# Nanobody variants against the nitrite reductase small subunit

The target is the nitrite reductase (NAD(P)H) small subunit from Gammaproteobacteria.

Target sequence: MQRVCELSDLAPNSGVCALINNVQVAIFQLVDSKSQTSVYALSNWDPIGKANVMYRGLIGSISDEPVICSPLYKQHYSLVTGRCFESEEMHLSVYRCVVENQHVFVGLADAATFAA

Starting nanobody, numbered sequentially along its chain: EVQLVESGGGLVQAGGSLRLFCAASGFTFSNYLMAWLRQAPGKRREWVAYILPSGSAIYADSVRDRFTISRDNAKNTVSLQMNSLKPEDTAIYFCIARRATYRVNSRSSSGENHWGQGTQVTVSS

Predicted structure:
């Protein structure tokens, strides 16, 4: 796990990009209606758009699943699983992300993935 | 301590049905996405189905309309009803818990999976 930023560096319902061991990581903060904060870390590489742009995407929800919409081609990836809603073959790596004492930590070594 | 214990695997003839169960403990079950993944011999693990805390279920194309995932938040269980089984469904099936959201000041992390030991499903022709 590597410290990447402070929680205050993340704006509500938006994303930032961090470079971790030469991997571009998109980090998102979601704030719900009860002011509860959730953080997610995913690959910044859009495998459909072939560009490092995911941090610029639009955050949304499909069937209660939090998603990020690619800014290039508008496909949706799950923030929880990384799956692409429009193409089963495409996915984003989902990285471990934790907040401790207002610091955001991300781990790349054993990224959990449903898409294998 | 987190524990996921699968049961209900076995041998079944093609076209038959089987129901898998997963009992969970050591975490707040209602905050987790629950999933089934499978691994056939010599193949990569693949996801099968997952179910959000809300009850919304998502299926891989290969099992859609044949499998049904469900959860019981009162009993901390998730199940997978498997109908019209095919020999290609033969695999070890793993129960997975993934935190659906990471809340600040939690010990759990987003993207972290907890795995069961797996249960064997064998579909004979």
């Amino acid at each position: 796990m590597q410290r990447v930023c402070e929680l205050s560096d993340l704006a509500p319902n938006s994303g930032v990009c961090a470079l971790i061991n030469n991997v571009q990581v998109a980090i998102f903060q979601l704030v719900d209606s009860k002011s509860q904060t959730s953080v997610y870390a995913l690959s910044n590489w859009d495998p459909i758009g072939k560009a490092n742009v995911m941090y610029r995407g639009l955050i949304g929800s499909i069937s209660d699943e939090p998603v990020i919409c690619s800014p290039l081609y508008k496909q949706h990836y799950s923030l929880v699983t990384g799956r692409c809603f429009e193409s089963e073959e495409m996915h984003l790596s989902v990285y471990r992300c934790v907040v401790e004492n207002q610091h955001v930590f991300v781990g790349l070594a054993d990224a959990a993935t449903f898409a294998a | 301590e987190v524990q996921l214990v699968e049961s209900g695997g076995g041998l079944v003839q093609a076209g038959g049905s089987l129901r898998l169960f997963c009992a969970a403990s050591g975490f707040t079950f209602s905050n987790y996405l629950m999933a089934w993944l499978r691994q056939a011999p010599g193949k990569r693990r693949e996801w099968v189905a997952y179910i959000l805390p809300s009850g919304s279920a998502i299926y891989a194309d290969s099992v859609r309309d044949r499998f049904t995932i469900s959860r019981d938040n009162a009993k901390n269980t998730v199940s997978l009803q498997m109908n019209s089984l095919k020999p290609e469904d033969t695999a070890i099936y793993f129960c997975i818990a993934r935190r659906a959201t990471y809340r600040v000041n939690s010990r759990s992390s987003s993207g972290e999976n907890h795995w069961g030991q797996g249960t064997q499903v064998t579909v004979s022709s």

Every structure here is predicted, and every change in binding is a computational model's judgment of those structures, not a measurement.

## 1. Arg98Lys and Ala100Val

Problem: What do Arg98Lys and Ala100Val do together in the binder's CDR3 loop?

Solution: The predicted effect is neutral, and the starting design remains the incumbent. Lysine still rests against target Val80 and Phe114 but lacks arginine's hydrogen bonds to the Val80 and Ala112 backbones. Valine keeps the backbone bond to target Tyr40 and adds contact with Val80, so loss and gain may cancel.

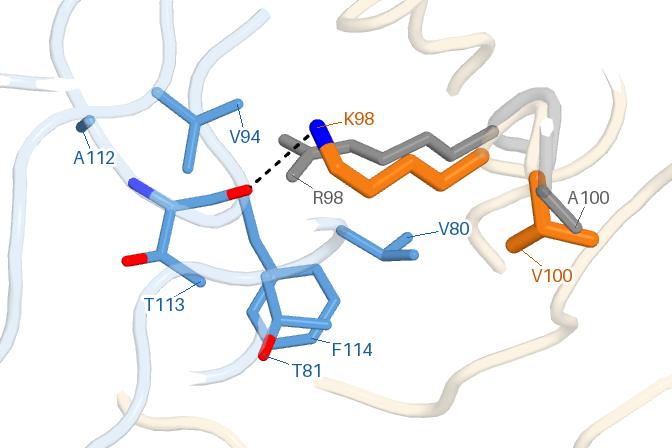
Arg98Lys and Ala100Val near target Val80, Ala112 and Phe114, with old side chains gray, new ones orange and target residues blue. Each close-up shows one of several predicted models, with close polar atoms joined by dashes; the text counts only contacts that most of the models share.

## 2. Tyr102His and Ser110Tyr

Problem: How does the binder fare with Tyr102His and Ser110Tyr, both in CDR3?

Solution: Expected affinity hardly moves, and the incumbent stays. Histidine keeps the backbone pairing with target Val39 but loses tyrosine's packing against Val39, Val98 and Val99. Binder position 110 gives up its hydrogen bonds to target Val39 and Cys97. The contacts do not explain why this costs so little.

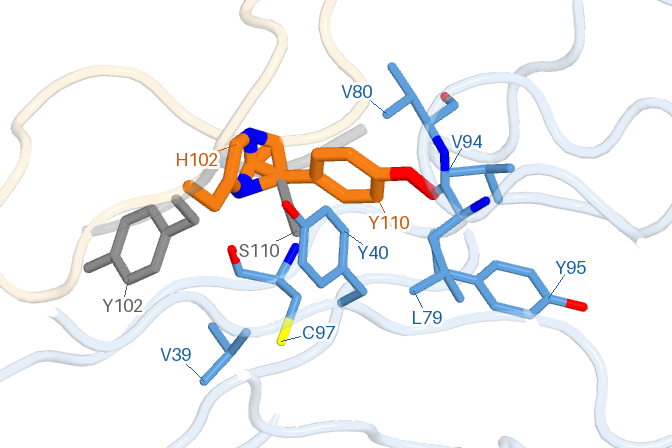
Tyr102His and Ser110Tyr with target Val39, Tyr40 and Cys97.

## 3. Tyr102Pro

Problem: What follows from Tyr102Pro alone?

Solution: This edit is expected to enhance affinity, and the variant becomes the incumbent. Proline leaves the target valines that tyrosine covers and lies against target Tyr40, while the backbone pairing with Val39 survives. Its ring restricts the backbone, which may hold CDR3 in a suitable shape.

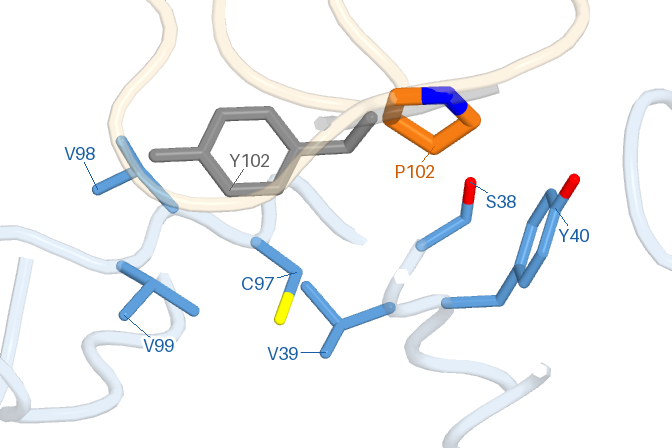
Tyr102Pro beside target Val39, Tyr40, Val98 and Val99.

## 4. Val104Asp and Ser106Gly

Problem: Further along CDR3, what comes of Val104Asp with Ser106Gly?

Solution: The predicted effect is strongly negative. In the incumbent, Val104 nestles against target Leu7, Thr37 and Val99 and pairs with the Thr37 backbone, while binder Ser106 has no consistent partner. The variant cannot be placed reliably. A charge in a hydrophobic patch could be responsible, as could a loop loosened by glycine.

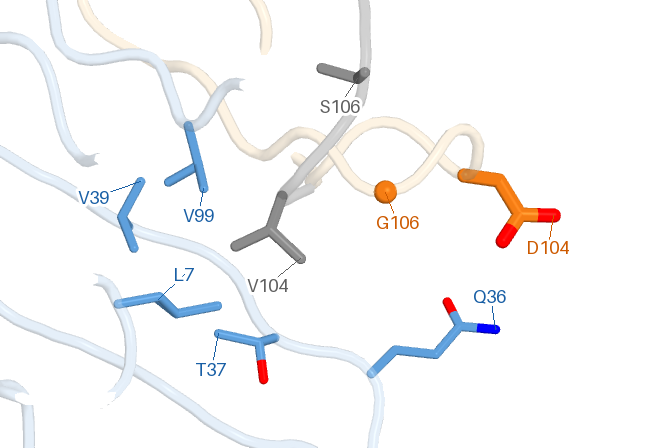
Val104Asp and Ser106Gly superimposed on the incumbent's pose, near target Leu7, Thr37 and Val99.

## 5. Tyr50Gln

Problem: In the binder's CDR2, what does Tyr50Gln do?

Solution: It is expected to reduce affinity sharply. Tyrosine hydrogen bonds to target Glu65, Thr81 and Arg83, and lies against these residues and Phe114. With glutamine, the predicted binding mode is uncertain. An amide can form hydrogen bonds too, but probably cannot replace the broad aromatic surface.

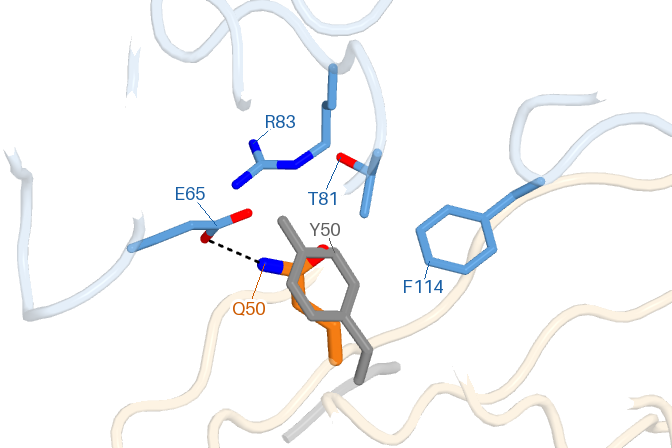
Tyr50Gln among target Glu65, Thr81, Arg83 and Phe114.

## 6. Arg98Ala and Asn105Ser

Problem: How does CDR3 respond to Arg98Ala with Asn105Ser?

Solution: A large negative effect is predicted. The incumbent's Arg98 hydrogen bonds to the backbone of target Val80, and its Asn105 pairs backbones with target Val99. No dependable complex emerges for the variant. Removing arginine's long reach is a plausible cause, but the serine may contribute.

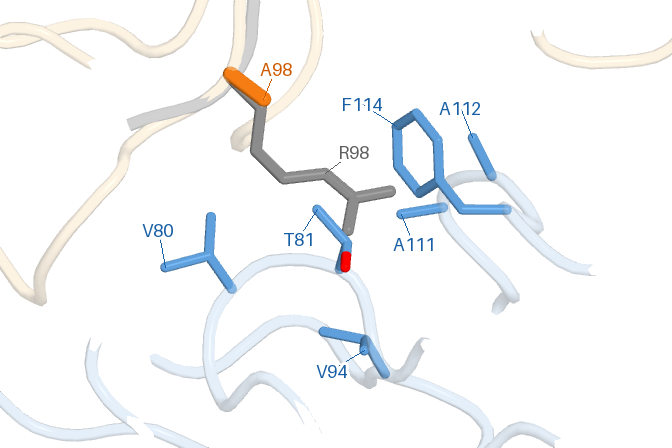
Arg98Ala superimposed on the incumbent's pose, near target Val80, Ala112 and Phe114.

## 7. Leu52Arg

Problem: What is the effect of Leu52Arg in CDR2?

Solution: The edit is expected to reduce affinity greatly. Leucine leans against target Glu65, next to Asp64, so a positive charge might seem attractive, yet the variant has no trustworthy placement. Arginine may be too long for this spot. Nearby acids alone do not guarantee a salt bridge.

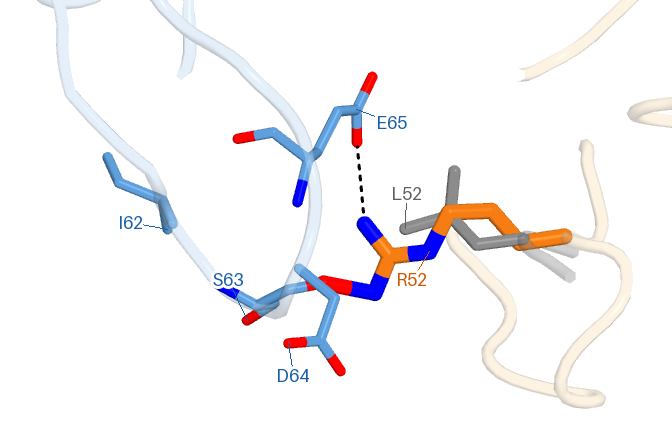
Leu52Arg beside target Ser63, Asp64 and Glu65.

## 8. Ser56Leu

Problem: Also in CDR2, how does Ser56Leu compare with the incumbent?

Solution: Its predicted effect is negative. Serine only grazes target Ser63 and Asp64, and the leucine variant's position is too uncertain to assign contacts. A larger, hydrophobic side chain presumably suits this polar loop poorly.

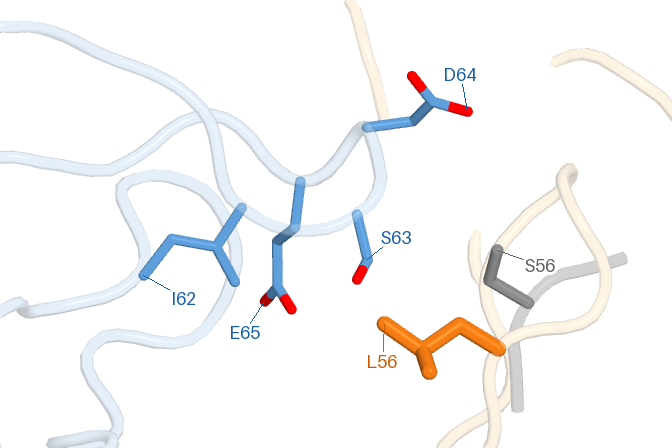
Ser56Leu near target Ser63 and Asp64.

## 9. Ile58Arg and Asn113Thr

Problem: What happens when Ile58Arg in CDR2 joins Asn113Thr in CDR3?

Solution: The predicted effect is strongly positive, and both edits join Pro102 in a new incumbent. Isoleucine simply touches target Arg83. Arginine forms a salt bridge with target Glu65, hydrogen bonds to the Ile62 backbone and lies against Phe85, despite the like charge of Arg83 nearby. Threonine loses asparagine's bond to the backbone of target Ala111 and only brushes Ala112. The contacts suggest a role for arginine, but neither edit is tested alone.

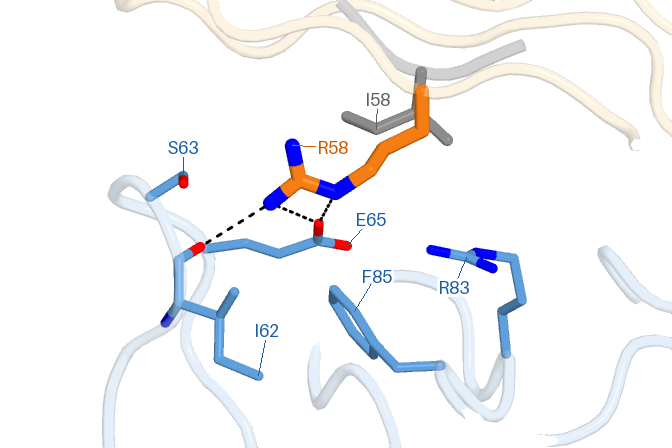
Ile58Arg with target Ile62, Glu65, Arg83 and Phe85.

## 10. Tyr50Glu

Problem: What does an acidic side chain do in CDR2, as in Tyr50Glu?

Solution: It is expected to reduce affinity. Glutamate gains a salt bridge to target Arg83 but sits close to the negative Glu65, and tyrosine's packing against Glu65, Thr81 and Phe114 disappears. At a site bearing both charges, the new attraction apparently cannot repay the repulsion and the missing ring.

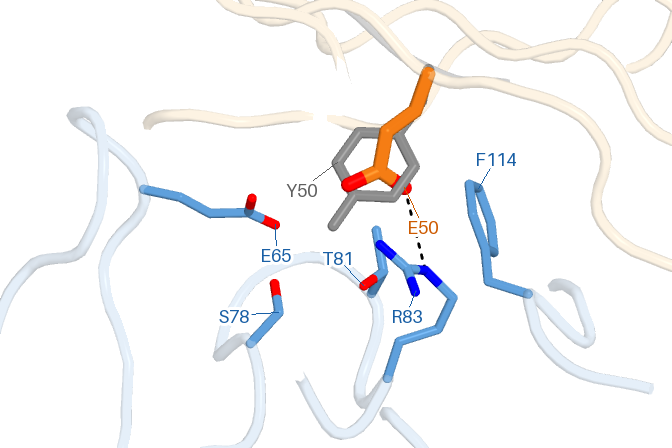
Tyr50Glu with target Glu65, Arg83 and Phe114.

## 11. Ser110Tyr

Problem: How does the CDR3 edit Ser110Tyr behave on its own?

Solution: The predicted effect is negative. Tyrosine retains serine's backbone pairing with target Cys97, adds contact with Tyr40, Ala41 and Val94, and hydrogen bonds to the Leu79 backbone. These gains do not explain the decline. The same edit is part of a neutral pair in variant 2, so its cost may depend on the surrounding loop.

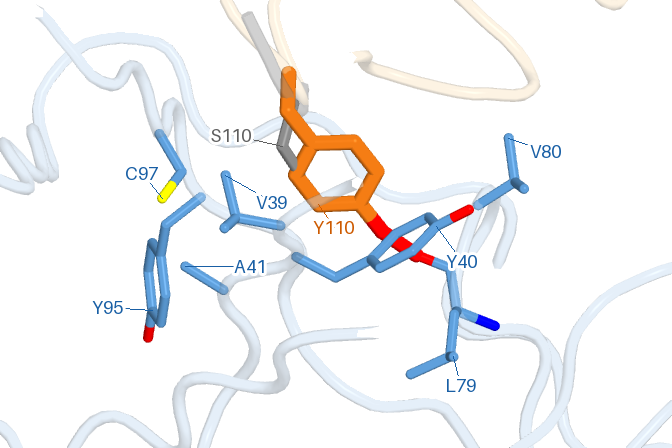
Ser110Tyr among target Tyr40, Ala41, Leu79 and Cys97.

## 12. Tyr50Trp

Problem: What comes of exchanging aromatic side chains in CDR2 with Tyr50Trp?

Solution: The exchange is expected to reduce affinity substantially. Tryptophan still lies against target Glu65, Thr81 and Phe114 and touches Arg83, but tyrosine's hydrogen bonds to Glu65 and Arg83 are gone. Alongside glutamine and glutamate, this suggests that the site favors a ring of tyrosine's size together with its hydroxyl.

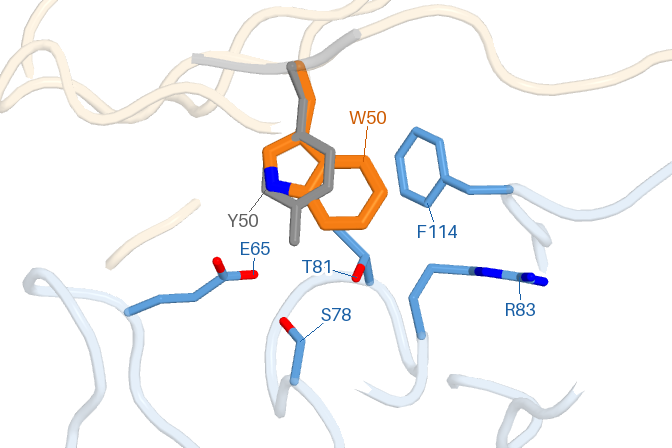
Tyr50Trp among target Glu65, Thr81, Arg83 and Phe114.

## 13. Arg99Pro

Problem: What does Arg99Pro do near the start of CDR3?

Solution: The predicted effect is positive, so Pro99 is carried into the incumbent. Neither residue does more than skim target Val80. Elsewhere, binder Arg98 regains packing against that valine and binder Arg103 gains a hydrogen bond to target Ser38, while binder Leu33 loses touch with target Thr81. Proline probably acts indirectly, by shaping the loop.

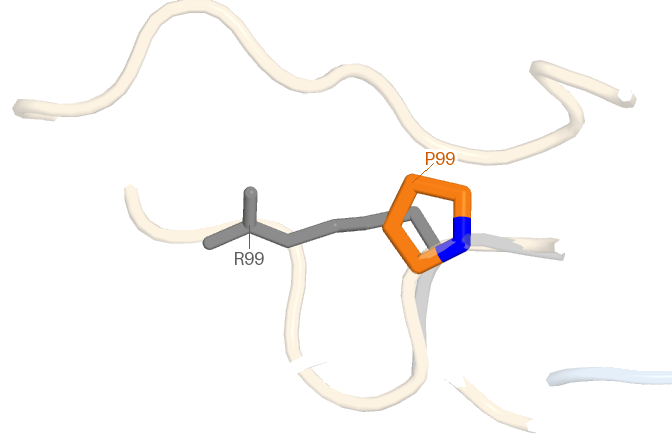
Arg99Pro, with no target residue near enough to appear.

## 14. Pro102Thr and Gly111Met

Problem: How do Pro102Thr and Gly111Met fare together in CDR3?

Solution: They are expected to reduce affinity steeply. Threonine trades proline's contact with target Tyr40 for packing against Val39 and bonds to the Val39 and Cys97 backbones. Methionine, like glycine, scarcely engages the target, and binder Tyr50 loses its hold on target Arg83. Proline and glycine both have unusual backbone preferences, so either edit could distort the loop.

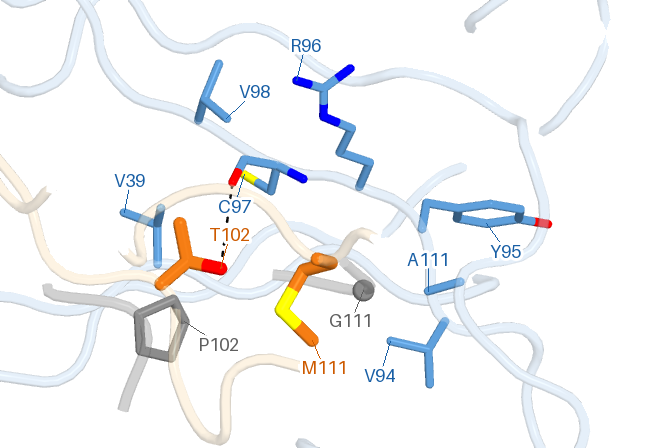
Pro102Thr and Gly111Met near target Val39, Arg96 and Cys97.

## 15. Arg98Phe and Pro102Val

Problem: What about Arg98Phe with Pro102Val in the same loop?

Solution: For this pair, the predicted effect is strongly negative. Phenylalanine touches target Phe114 but cannot make arginine's bonds to the Val80 and Ala112 backbones. Valine engages target Val39 and Val98 in place of Tyr40, and binder Leu33 and Ala35 lose contact with target Phe114. Lost hydrogen bonds and lost rigidity may both matter.

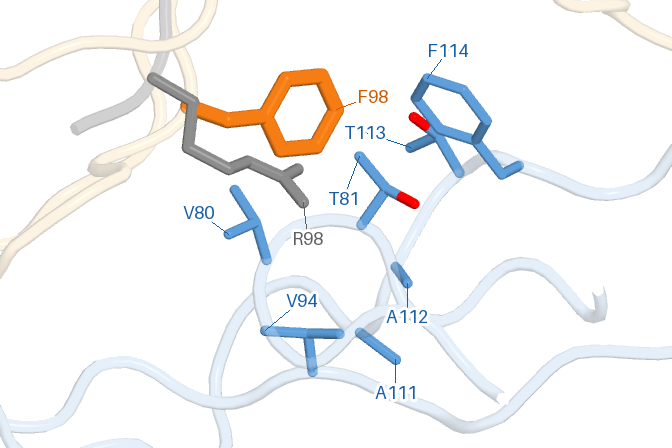
Arg98Phe beside target Val80, Ala112 and Phe114.

## 16. Ser110Asn

Problem: What results from Ser110Asn, a swap of polar residues in CDR3?

Solution: Asparagine is expected to reduce affinity. It keeps the backbone pairing with target Cys97, extends it to Arg96 and reaches Tyr40, but loses serine's packing against Cys97. As with tyrosine, added contacts bring no predicted benefit, perhaps because this loop sits best with a small residue here.

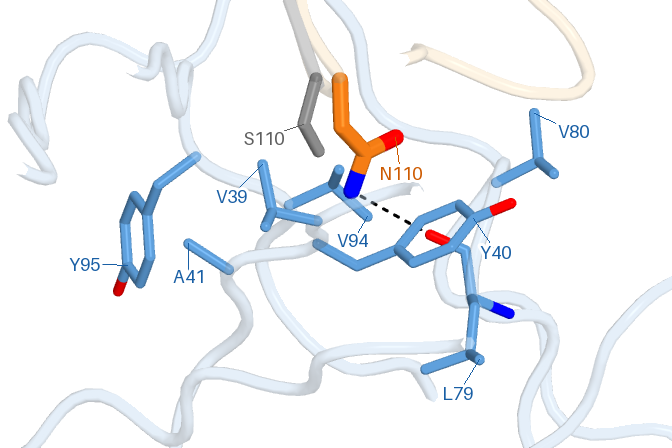
Ser110Asn near target Val39, Tyr40 and Val94.

## 17. Leu52Asn

Problem: How does CDR2 respond to Leu52Asn?

Solution: Predicted affinity is essentially unchanged, and the incumbent stands. Leucine's contact with target Glu65 gives way to a hydrogen bond with the Ser63 backbone, while binder Leu33 and Leu37 exchange target Phe114 for Thr81 and Thr113, respectively. Given the arginine result, this position seems to accept polarity in a compact, uncharged side chain.

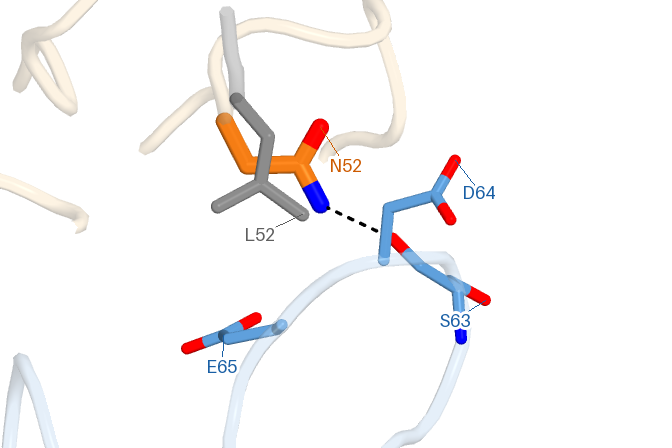
Leu52Asn beside target Ser63, Asp64 and Glu65.

## What this target wants from a binder

The best design overall is variant 13, carrying Ile58Arg, Arg99Pro, Tyr102Pro and Asn113Thr. Together, these edits are expected to enhance affinity greatly over the start.

Final sequence: EVQLVESGGGLVQAGGSLRLFCAASGFTFSNYLMAWLRQAPGKRREWVAYILPSGSARYADSVRDRFTISRDNAKNTVSLQMNSLKPEDTAIYFCIARPATPRVNSRSSSGETHWGQGTQVTVSS

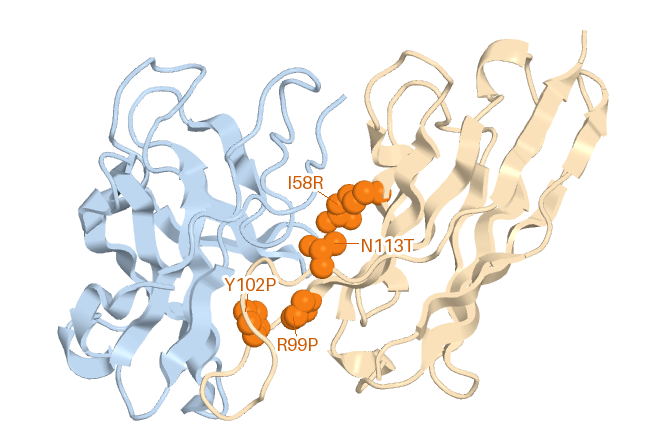
The final complex, with the target pale blue, the binder pale orange and side chains that differ from the start as orange spheres.

In CDR2, the predictions favor tyrosine at 50, which combines packing with hydrogen bonds to target Glu65 and Arg83. They also favor arginine at 58 reaching target Glu65, though it is assessed only alongside threonine at 113. Binder position 52 accepts leucine or asparagine but disfavors arginine, and 56 does better with serine than leucine.

In CDR3, they favor prolines at 99 and 102, probably for loop shape, and a small serine at 110. Paired edits suggest, less firmly, a long basic side chain at 98 and a hydrophobic one at 104. Binder Leu33, Ala35, Leu37 and Trp47 form a hydrophobic bed for target Phe114, although no variant tests them.

The predictions argue against replacing binder Tyr50, enlarging positions 56 or 110, and trusting an edit merely because it adds contacts or puts a charge near its opposite.